The target is an acyl carrier protein from Streptomyces.

Target sequence: MKAEYGNEADRTAALIEIWREVLGPQHLDEDSDLFEAGGASMHVLEIVGRVSEVMDVNVRLRQIFEYSTPKSLSVFLGASQLQSER

Starting antibody Fv, numbered sequentially along each chain: VH: QVQLVQSGAEVKKPGASVKVSCRASGYLVIFLRISWVRQAPGQGLEWMGWINGDEDATDYSQKLQGRVTMTTDTSTNTVYMELRTLQSDDTAVYYCARLVKYVGGSGYHYSLAVWGQGTTVTVSS VL: DVVMTQSPLSLPVTLGQPASISCRSSQSLLDSDGNSYLNWFQQGPGQSPRRLIYKASKRVSGVPDRFSGSGSGTDFTLKISRVEAEDVGVYYCMQNFYSHLTFGGGTKVEIK

This is the structural model for those sequences.
């Protein structure tokens, strides 16, 4: 994961922007559920691609479905990075 | 949009069982936590339990423990809720709903987001 | 189980006027993260419920800003600043502090 996303707050802010880019204009914050905000399978695929590219991480479809808010995905990515470094 | 599509209305006699299906379109149910909620005619909402498709883990309301079983069929992308030993007061609309995960202070909290259209189950002699 | 108590049971409202619904929890819903885990749902006639508010005061995306939630711990309020015809239905609070979810008894909002 790129060093600029090692901080949870910075990751969460970047994920909110990815949600906005993919879902379009609407009120979104760290707790905005992708699917309640109108997301579908195509948006999940786009989010996987953007998160992987922007942050240089391996993220899978199942993880977007399970961690479907910017905050929950941010926490998961931070925990996954620590596990892979061990 | 992700949709939860439920099976059609059912009419049952007391003592029988009913098995209601909930199929997710555009989402794999193995990745979902699905809750079931029922609503008797003219009454409020009653939580029945949830299933985590990934782990086949379930948790049922105390009232329904022993009469309800929730399962996942990954080959058909479907979650099932079976309620056994039906009585007339089990007449209700049965909803499935996707749980959304929030990170709390010391764990996770789950709320009910996307809902299915409901399945009417009528229990009468 | 956590008991959720709503009042009033029925709330006839004049179109364009405010509405206020109370919900009380038998146990505190306030977590160490500073959030209270309380939701509000709306159910129109013949429809599935939909979530309006989560974490006591946060609006679900797409919910009109005339809906607002407030409160913390055990006492919560849903307000509709100007009731519209489409707001008719039954409103439920629900706690999700614990995994065993419990709902309030509901408040029926109708235009008089």
């Amino acid at each position: 994961m790129k060093a600029e996303y090692g901080n949870e707050a910075d990751r969460t802010a970047a994920l909110i922007e990815i949600w906005r880019e993919v879902l379009g204009p609407q009120h979104l914050d760290e707790d905005s559920d992708l699917f309640e905000a109108g997301g579908a399978s195509m948006h999940v695929l786009e989010i996987v691609g953007r998160v992987s590219e922007v942050m240089d991480v391996n993220v899978r479809l199942r993880q977007i479905f399970e961690y479907s808010t910017p905050k929950s995905l941010s926490v998961f990515l931070g925990a996954s990075q620590l596990q892979s470094e061990r | 949009q992700v949709q939860l599509v439920q099976s059609g209305a059912e009419v049952k006699k007391p003592g029988a069982s009913v098995k209601v299906s909930c199929r997710a379109s555009g989402y794999l149910v193995i990745f979902l936590r699905i809750s079931w909620v029922r609503q008797a005619p003219g009454q409020g909402l009653e939580w029945m339990g949830w299933i985590n498709g990934d782990e086949d883990a379930t948790d049922y309301s105390q009232k329904l423990q022993g009469r309800v079983t929730m399962t996942t069929d990954t080959s058909t992308n479907t979650v099932y809720m079976e309620l056994r030993t039906l009585q007339s007061d089990d007449t209700a609309v049965y909803y499935c709903a996707r749980l959304v995960k929030y990170v709390g202070g010391s764990g996770y909290h789950y709320s009910l987001a996307v809902w299915g259209q409901g399945t009417t189950v009528t229990v009468s002699s | 189980d956590v008991v959720m108590t709503q009042s009033p049971l029925s709330l006839p409202v004049t179109l364009g006027q405010p509405a206020s619904i109370s919900c009380r929890s038998s146990q505190s819903l306030l977590d160490s993260d500073g959030n209270s885990y309380l939701n509000w749902f709306q159910q129109g006639p013949g429809q599935s419920p939909r979530r309006l508010i989560y974490k006591a005061s946060k609006r679900v995306s797409g919910v009109p800003d005339r809906f607002s939630g407030s409160g913390s711990g055990t006492d919560f309020t849903l307000k509709i600043s100007r009731v519209e015809a489409e707001d008719v239905g039954v409103y439920y609070c629900m706690q999700n502090f614990y995994s065993h979810l419990t709902f309030g008894g509901g408040t029926k909002v109708e235009i008089k």

All structures and binding outcomes described here are computed predictions, not measurements.

## Mutant 1

Three substitutions are combined: heavy-chain tyrosine 27 to methionine and phenylalanine 31 to tyrosine, and light-chain lysine 55 to tyrosine. This mutant may well bind about as tightly as the starting template, which is retained. In CDR-H1, Met27 still packs against target Phe35 and Phe65, and Tyr31 against target Arg62 and Phe65. In CDR-L2, Tyr55 replaces a salt bridge to target Asp31 with a hydrogen bond.

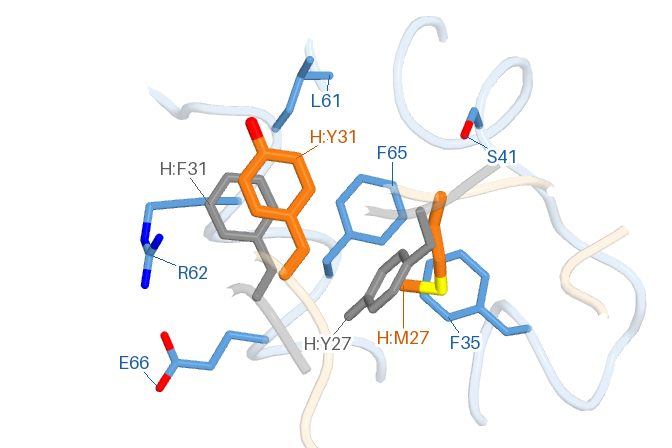
Heavy-chain tyrosine 27 to methionine and phenylalanine 31 to tyrosine, with old side chains gray, new ones orange and target residues, including Phe35, Arg62 and Phe65, blue. Each close-up shows one of several predicted models, with close polar atoms joined by dashes; some don't hold up in repeat predictions, and the text doesn't count them.

## Mutant 2

Heavy-chain valine 100, in CDR-H3, is changed to threonine. Next to the template, the mutant is predicted to bind about equally well, and it is not adopted. Threonine, similar in shape to valine, keeps the packing against target Asp33 and adds a hydrogen bond to it, without evident benefit.

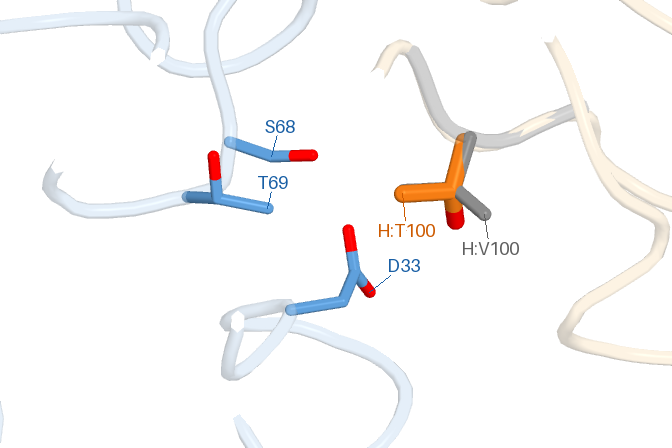
Heavy-chain valine 100 to threonine, with target Asp33, Ser68 and Thr69.

## Mutant 3

Heavy-chain tyrosine 102, in CDR-H3, is changed to arginine. The modelled interface binds worse, so the template stands. Tyr102 packs against target Asp31 and Thr69, whereas arginine hydrogen-bonds to the Asp31 backbone and forms a salt bridge with target Glu36. These polar contacts apparently do not repay the lost ring packing.

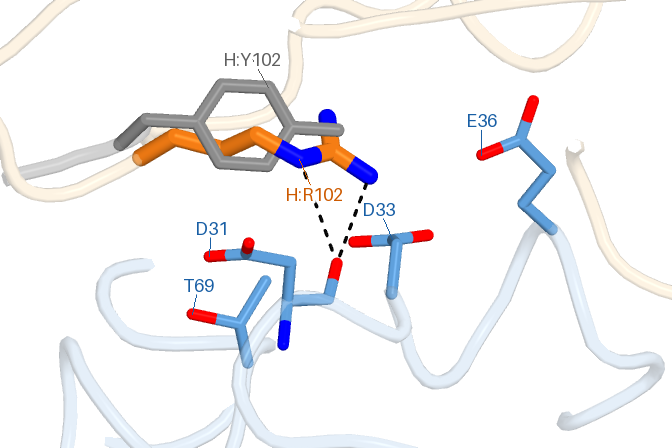
Heavy-chain tyrosine 102 to arginine, with target Asp31, Glu36 and Thr69.

## Mutant 4

Heavy-chain tyrosine 27 to glycine, arginine 98 to glutamine and valine 114 to glutamine are made together. The mutant is expected to keep roughly the template's affinity and is not carried forward.

All three positions give up packing on target Phe35, and Gly27 only grazes target Phe65. The loss of Arg98, in CDR-H3, also removes a salt bridge to target Asp33 and hydrogen bonds to target Ser68 and the Phe65 backbone. New contacts may compensate: heavy-chain Arg33 pairs with target Glu66, and heavy-chain Gln1 and Gly26 form backbone hydrogen bonds with target Gly39 and Ser41, respectively.

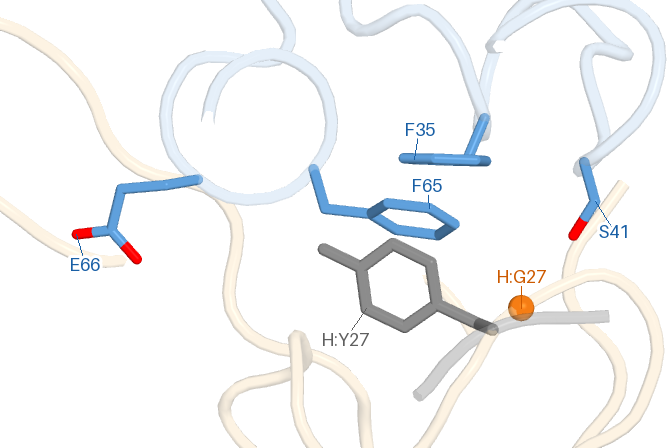
Heavy-chain tyrosine 27 to glycine, with target Phe35, Ser41 and Phe65.

## Mutant 5

Light-chain lysine 55 is changed to tyrosine. Taken alone, this substitution may well leave binding about as tight as in the template, which is kept. Tyrosine packs against target Asp31 but loses the salt bridge. That bridge seems dispensable, perhaps because light-chain Lys58 pairs with the same aspartate.

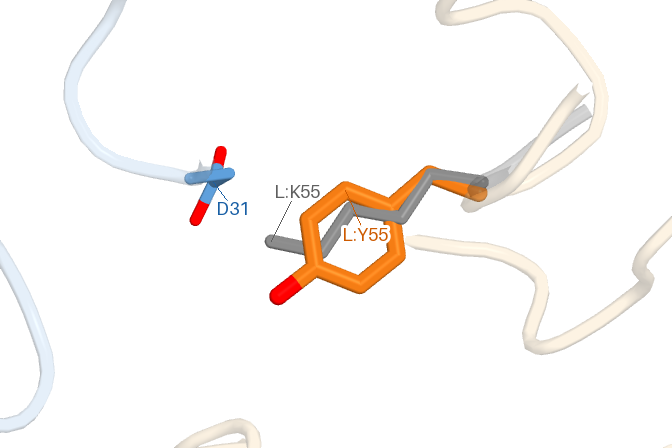
Light-chain lysine 55 to tyrosine, with target Asp31.

## Mutant 6

Heavy-chain asparagine 52 to lysine is combined with light-chain asparagine 35 to lysine and serine 99 to glutamate. Next to the template, this mutant is predicted to bind better, and it becomes the new template.

None of the original residues contacts the target steadily, nor do the new light-chain residues in CDR-L1 and CDR-L3. Heavy-chain Lys52, in CDR-H2, just reaches target Glu66. Charge attraction there is plausible, but the gain cannot be assigned to one substitution.

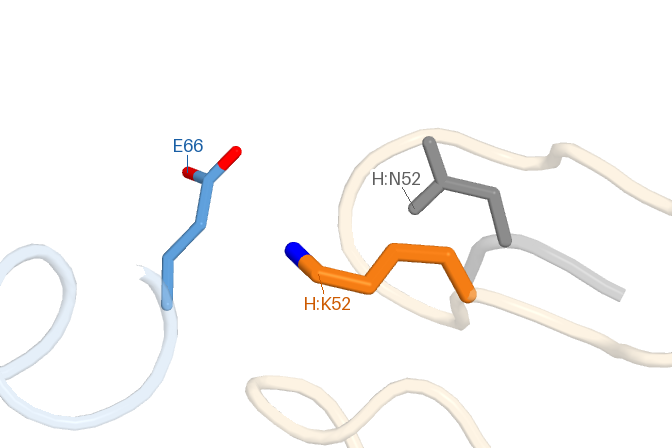
Heavy-chain asparagine 52 to lysine, with target Glu66.

## Mutant 7

Heavy-chain valine 100 is changed to histidine. The computed interface binds far worse, and valine is retained. Histidine still packs against target Asp33, and light-chain Tyr54 and Ser61 gain hydrogen bonds to the target, so the contacts do not explain the drop. Since threonine is tolerated, the site may suit a compact, branched side chain better than a ring.

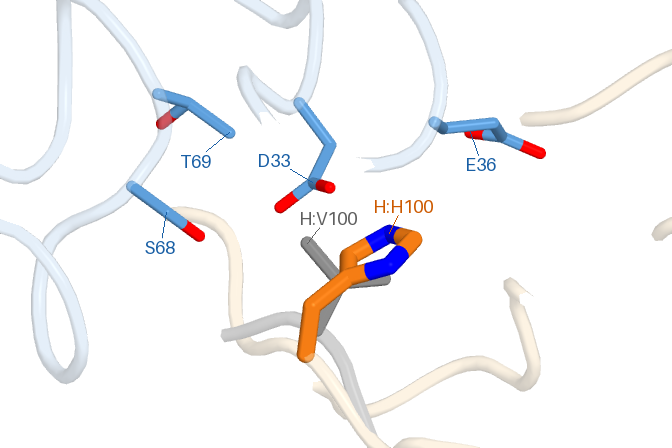
Heavy-chain valine 100 to histidine, with target Asp33, Glu36, Ser68 and Thr69.

## Mutant 8

Heavy-chain leucine 99, in CDR-H3, is changed to glutamate. The mutant is predicted to gain affinity and replaces the template. Neither side chain makes steady contact with the target, and the salt bridge between heavy-chain Asp54 and target Arg62 is lost. The contacts offer no explanation, although an indirect effect on loop conformation is possible.

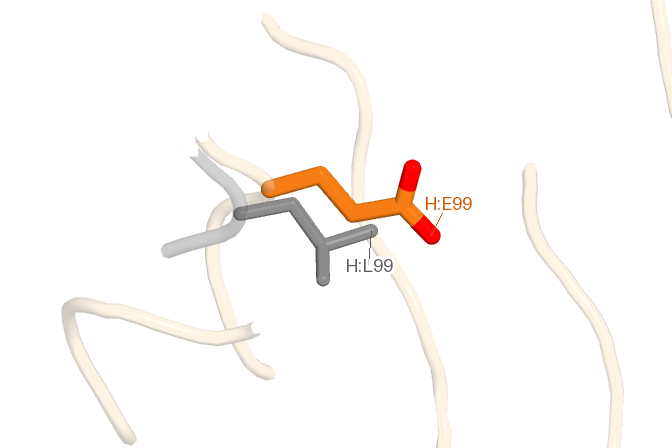
Heavy-chain leucine 99 to glutamate, with no target residue close enough to be drawn.

## Mutant 9

Heavy-chain arginine 98 is changed to asparagine. On its own, this substitution may well make binding far weaker, and the template is unchanged. The short, neutral asparagine keeps none of arginine's contacts with target Asp33, Phe35, Phe65 and Ser68, and heavy-chain Leu32 no longer packs on target Phe65. The Asp54 bridge to target Arg62 returns.

Arginine's reach and charge probably matter, although mutant 4 tolerates glutamine here alongside other substitutions and new contacts.

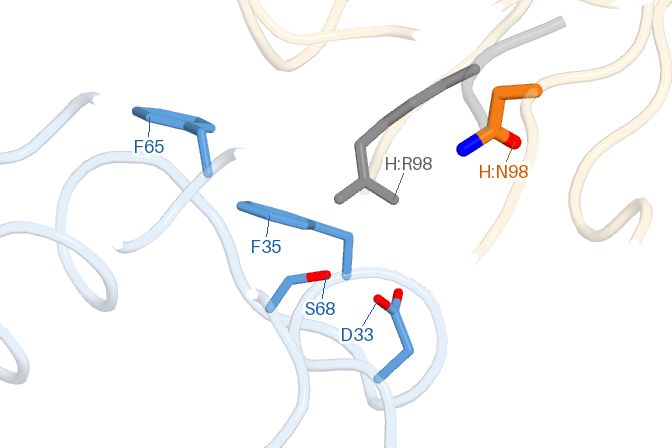
Heavy-chain arginine 98 to asparagine, with target Asp33, Phe35, Phe65 and Ser68.

## Mutant 10

Heavy-chain tyrosine 108, in CDR-H3, is changed to isoleucine. Relative to the template, predicted binding is far worse, so tyrosine stays. Tyr108 only brushes target Tyr67 and Val75, and isoleucine makes no steady contact. However, heavy-chain Tyr102 also loses its packing on target Thr69, and heavy-chain Val103 its packing on target Lys71. The ring may therefore help hold the loop against the target.

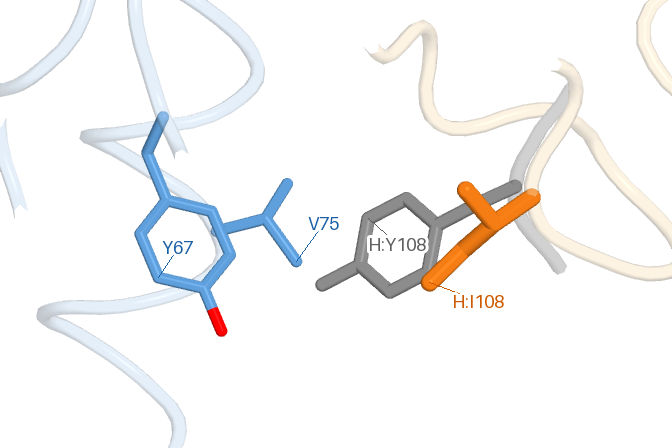
Heavy-chain tyrosine 108 to isoleucine, with target Tyr67 and Val75.

## Mutant 11

Heavy-chain leucine 32 to serine, tyrosine 102 to phenylalanine and tyrosine 108 to arginine are combined. The modelled interface binds worse, and the set is not adopted.

Ser32, in CDR-H1, trades packing on target Phe65 for a hydrogen bond to its backbone. Phe102 keeps target Asp31 but loses Thr69, and Arg108 makes no steady contact. Heavy-chain Arg98, Lys101 and Val103 also lose contacts. The CDR-H3 losses resemble those of mutant 10, though this mutant cannot separate the three effects.

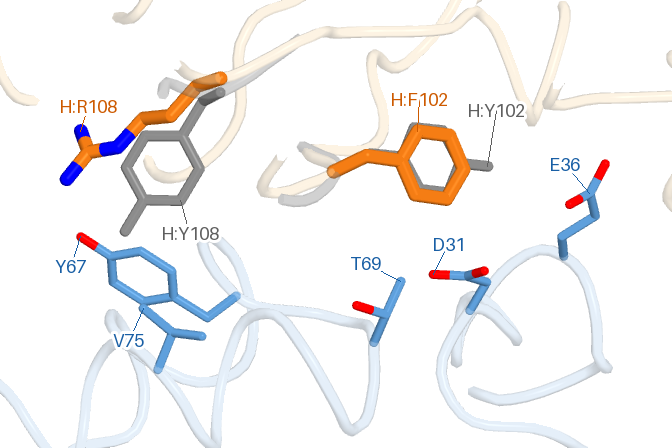
Heavy-chain tyrosine 102 to phenylalanine and tyrosine 108 to arginine, with target Asp31, Tyr67, Thr69 and Val75.

## Mutant 12

Heavy-chain leucine 32 to serine is made by itself. The mutant is expected to gain affinity and becomes the template. Serine has only marginal contact with target Phe65, but heavy-chain Leu28 now packs there. Heavy-chain Val2 also packs on target Ala40, and heavy-chain Gly26 gains a backbone hydrogen bond with target Ser41.

Replacing leucine may let CDR-H1 settle differently. The result also points to the CDR-H3 substitutions as the likely liability in mutant 11.

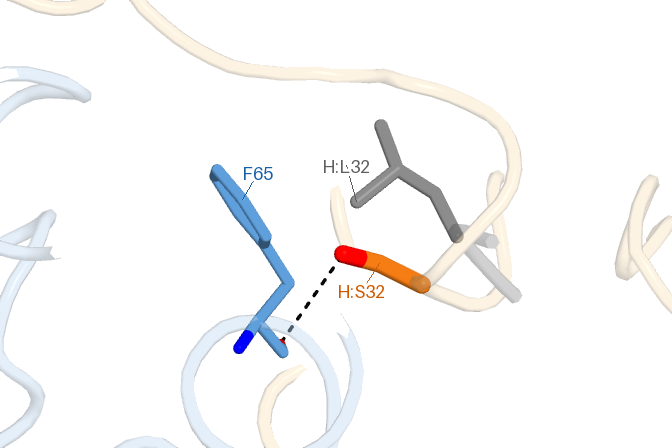
Heavy-chain leucine 32 to serine, with target Phe65.

## Mutant 13

Heavy-chain phenylalanine 31 is changed to leucine. Taken alone, this substitution may well give binding as tight as the template's, and it is not kept. Leucine preserves the packing on target Arg62 and Phe65, although heavy-chain Val2 loses contact with target Phe35. Hydrophobic bulk seems sufficient at position 31, without an aromatic ring.

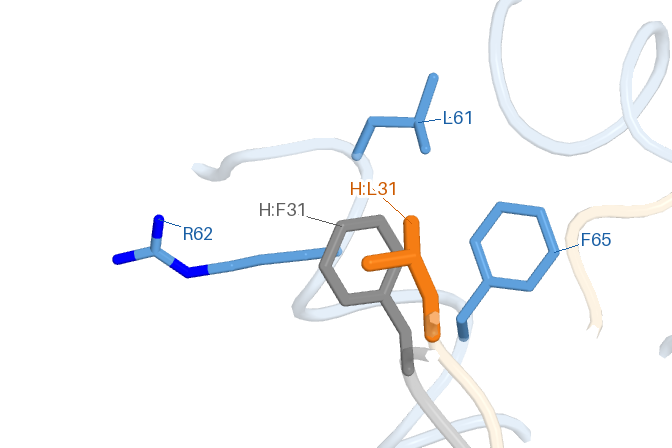
Heavy-chain phenylalanine 31 to leucine, with target Leu61, Arg62 and Phe65.

## Mutant 14

Heavy-chain serine 32 is changed to isoleucine. Next to the template, the mutant is predicted to bind about equally well, and serine remains. Isoleucine restores direct packing on target Phe65 without displacing heavy-chain Leu28. The gain in mutant 12 thus seems to reflect the removal of leucine's particular shape, rather than a need for a small or polar residue.

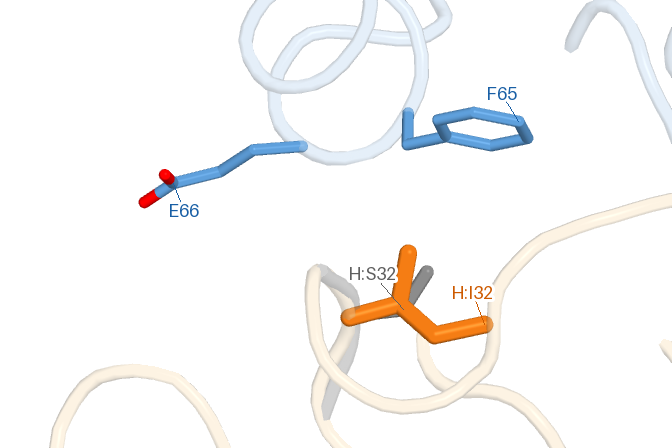
Heavy-chain serine 32 to isoleucine, with target Phe65 and Glu66.

## Mutant 15

Heavy-chain phenylalanine 31 to tyrosine, lysine 52 to threonine and tyrosine 102 to arginine are combined. The computed interface binds far worse, and the template stands.

Tyr31 retains the packing on target Arg62 and Phe65. In this template Lys52 packs against target Glu66 and forms a salt bridge with it; threonine does neither, and heavy-chain Lys101 also stops packing there. Arg102 contacts target Asp31 but, as in mutant 3, misses Thr69. Losses at both sites may contribute, but their shares are unresolved.

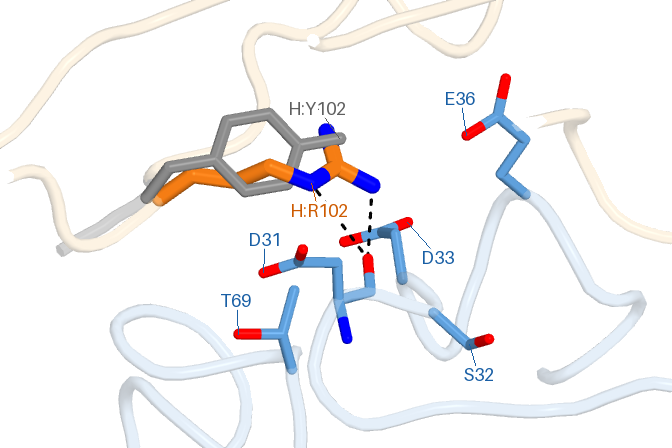
Heavy-chain tyrosine 102 to arginine, with target Asp31, Glu36 and Thr69.

## Mutant 16

Heavy-chain aspartate 54 to glutamate is combined with light-chain glutamate 99 to aspartate and leucine 101 to phenylalanine. The mutant is predicted to keep about the same affinity and is not adopted. Like aspartate, Glu54 in CDR-H2 pairs with target Arg62 while lying near the like-charged target Glu66. Neither CDR-L3 position contacts the target steadily, before or after. Lost packing by heavy-chain Lys52 and light-chain Val60 has no evident net cost.

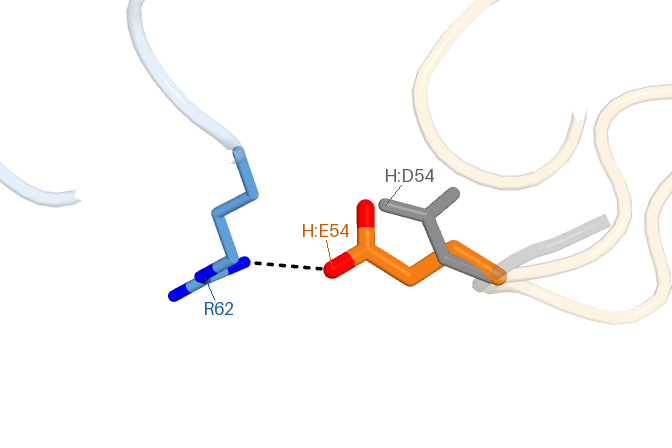
Heavy-chain aspartate 54 to glutamate, with target Arg62.

## Mutant 17

Heavy-chain leucine 28, in CDR-H1, is changed to isoleucine. By itself, the substitution may well leave binding about as tight as before, and leucine is kept. Both hydrophobic isomers pack on target Phe65, and the loss of contact between heavy-chain Val2 and target Ala40 appears to matter little.

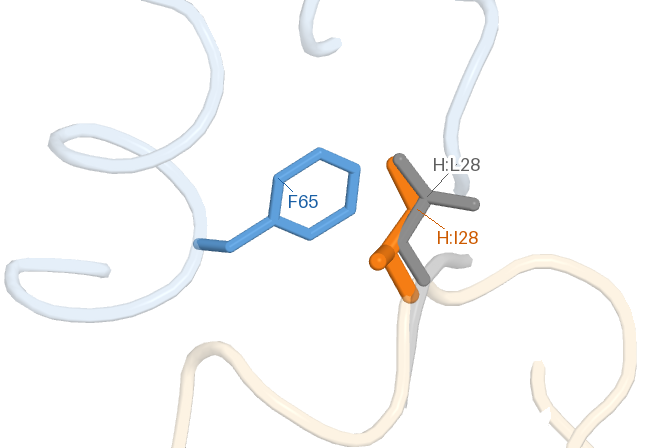
Heavy-chain leucine 28 to isoleucine, with target Phe65.

## Mutant 18

Heavy-chain valine 103, in CDR-H3, is changed to glutamate. Next to the template, the mutant is predicted to bind worse and is not carried forward. Valine packs against Lys71, Ser72 and Val75 of a target helix. Glutamate loses Ser72 and forms no salt bridge with Lys71, while heavy-chain Lys101 stops packing on target Glu66. An unpaired charge probably suits this partly nonpolar surface poorly.

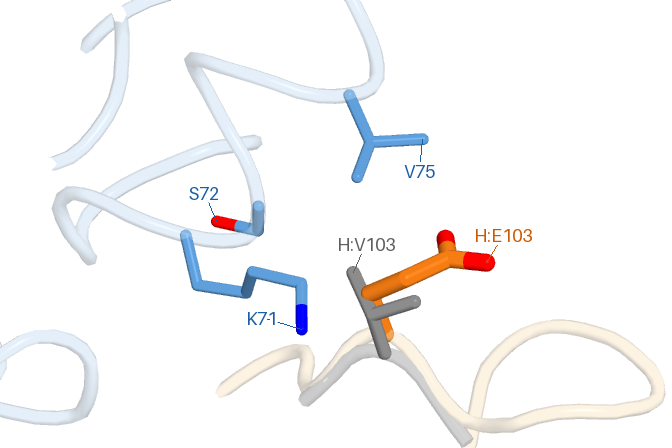
Heavy-chain valine 103 to glutamate, with target Lys71, Ser72 and Val75.

## Final design and target preferences

The best design overall is mutant 12, which has a confidently modelled interface and is predicted to bind far better than the starting antibody. It carries heavy-chain leucine 32 to serine, asparagine 52 to lysine and leucine 99 to glutamate, with light-chain asparagine 35 to lysine and serine 99 to glutamate.

Final sequence: VH: QVQLVQSGAEVKKPGASVKVSCRASGYLVIFSRISWVRQAPGQGLEWMGWIKGDEDATDYSQKLQGRVTMTTDTSTNTVYMELRTLQSDDTAVYYCAREVKYVGGSGYHYSLAVWGQGTTVTVSS VL: DVVMTQSPLSLPVTLGQPASISCRSSQSLLDSDGKSYLNWFQQGPGQSPRRLIYKASKRVSGVPDRFSGSGSGTDFTLKISRVEAEDVGVYYCMQNFYEHLTFGGGTKVEIK

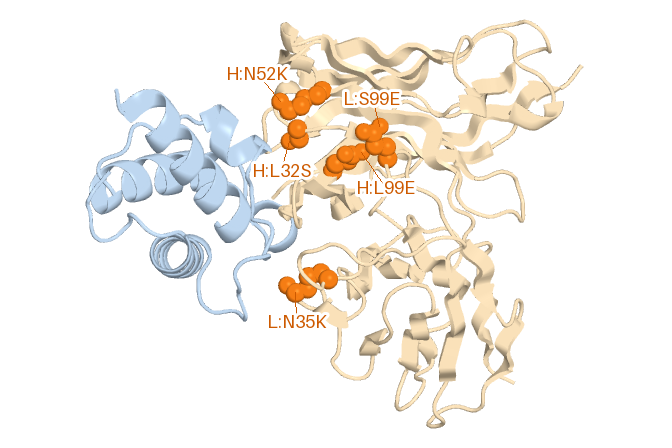
The final complex, with the target pale blue, the antibody pale orange and side chains that differ from the start as orange spheres.

The predictions favor an interface built around heavy-chain CDR-H3: arginine at 98 reaching target Asp33 and Phe35, compact valine or threonine at 100, tyrosine at 102 spanning target Asp31 and Thr69, valine at 103 against the helix, and tyrosine at 108 beside target Tyr67. Glutamate is preferred to leucine at 99, for reasons that remain unclear.

In heavy-chain CDR-H1, hydrophobic residues at 27, 28 and 31 cover target Phe65 with some latitude in shape, and serine or isoleucine is favored over leucine at 32. Positive charges meet the target's acidic residues: heavy-chain Lys52 and Lys101 at Glu66, light-chain Arg51 at Glu36, and light-chain Lys55 and Lys58 at Asp31, although tyrosine can replace Lys55. An acidic residue at heavy-chain 54 pairs with target Arg62.

On the heavy chain, the predictions argue against asparagine at 98, histidine at 100, arginine at 102, glutamate at 103 and the loss of tyrosine at 108. They favor preserving the packing of CDR-H3 over trading it for additional polar contacts.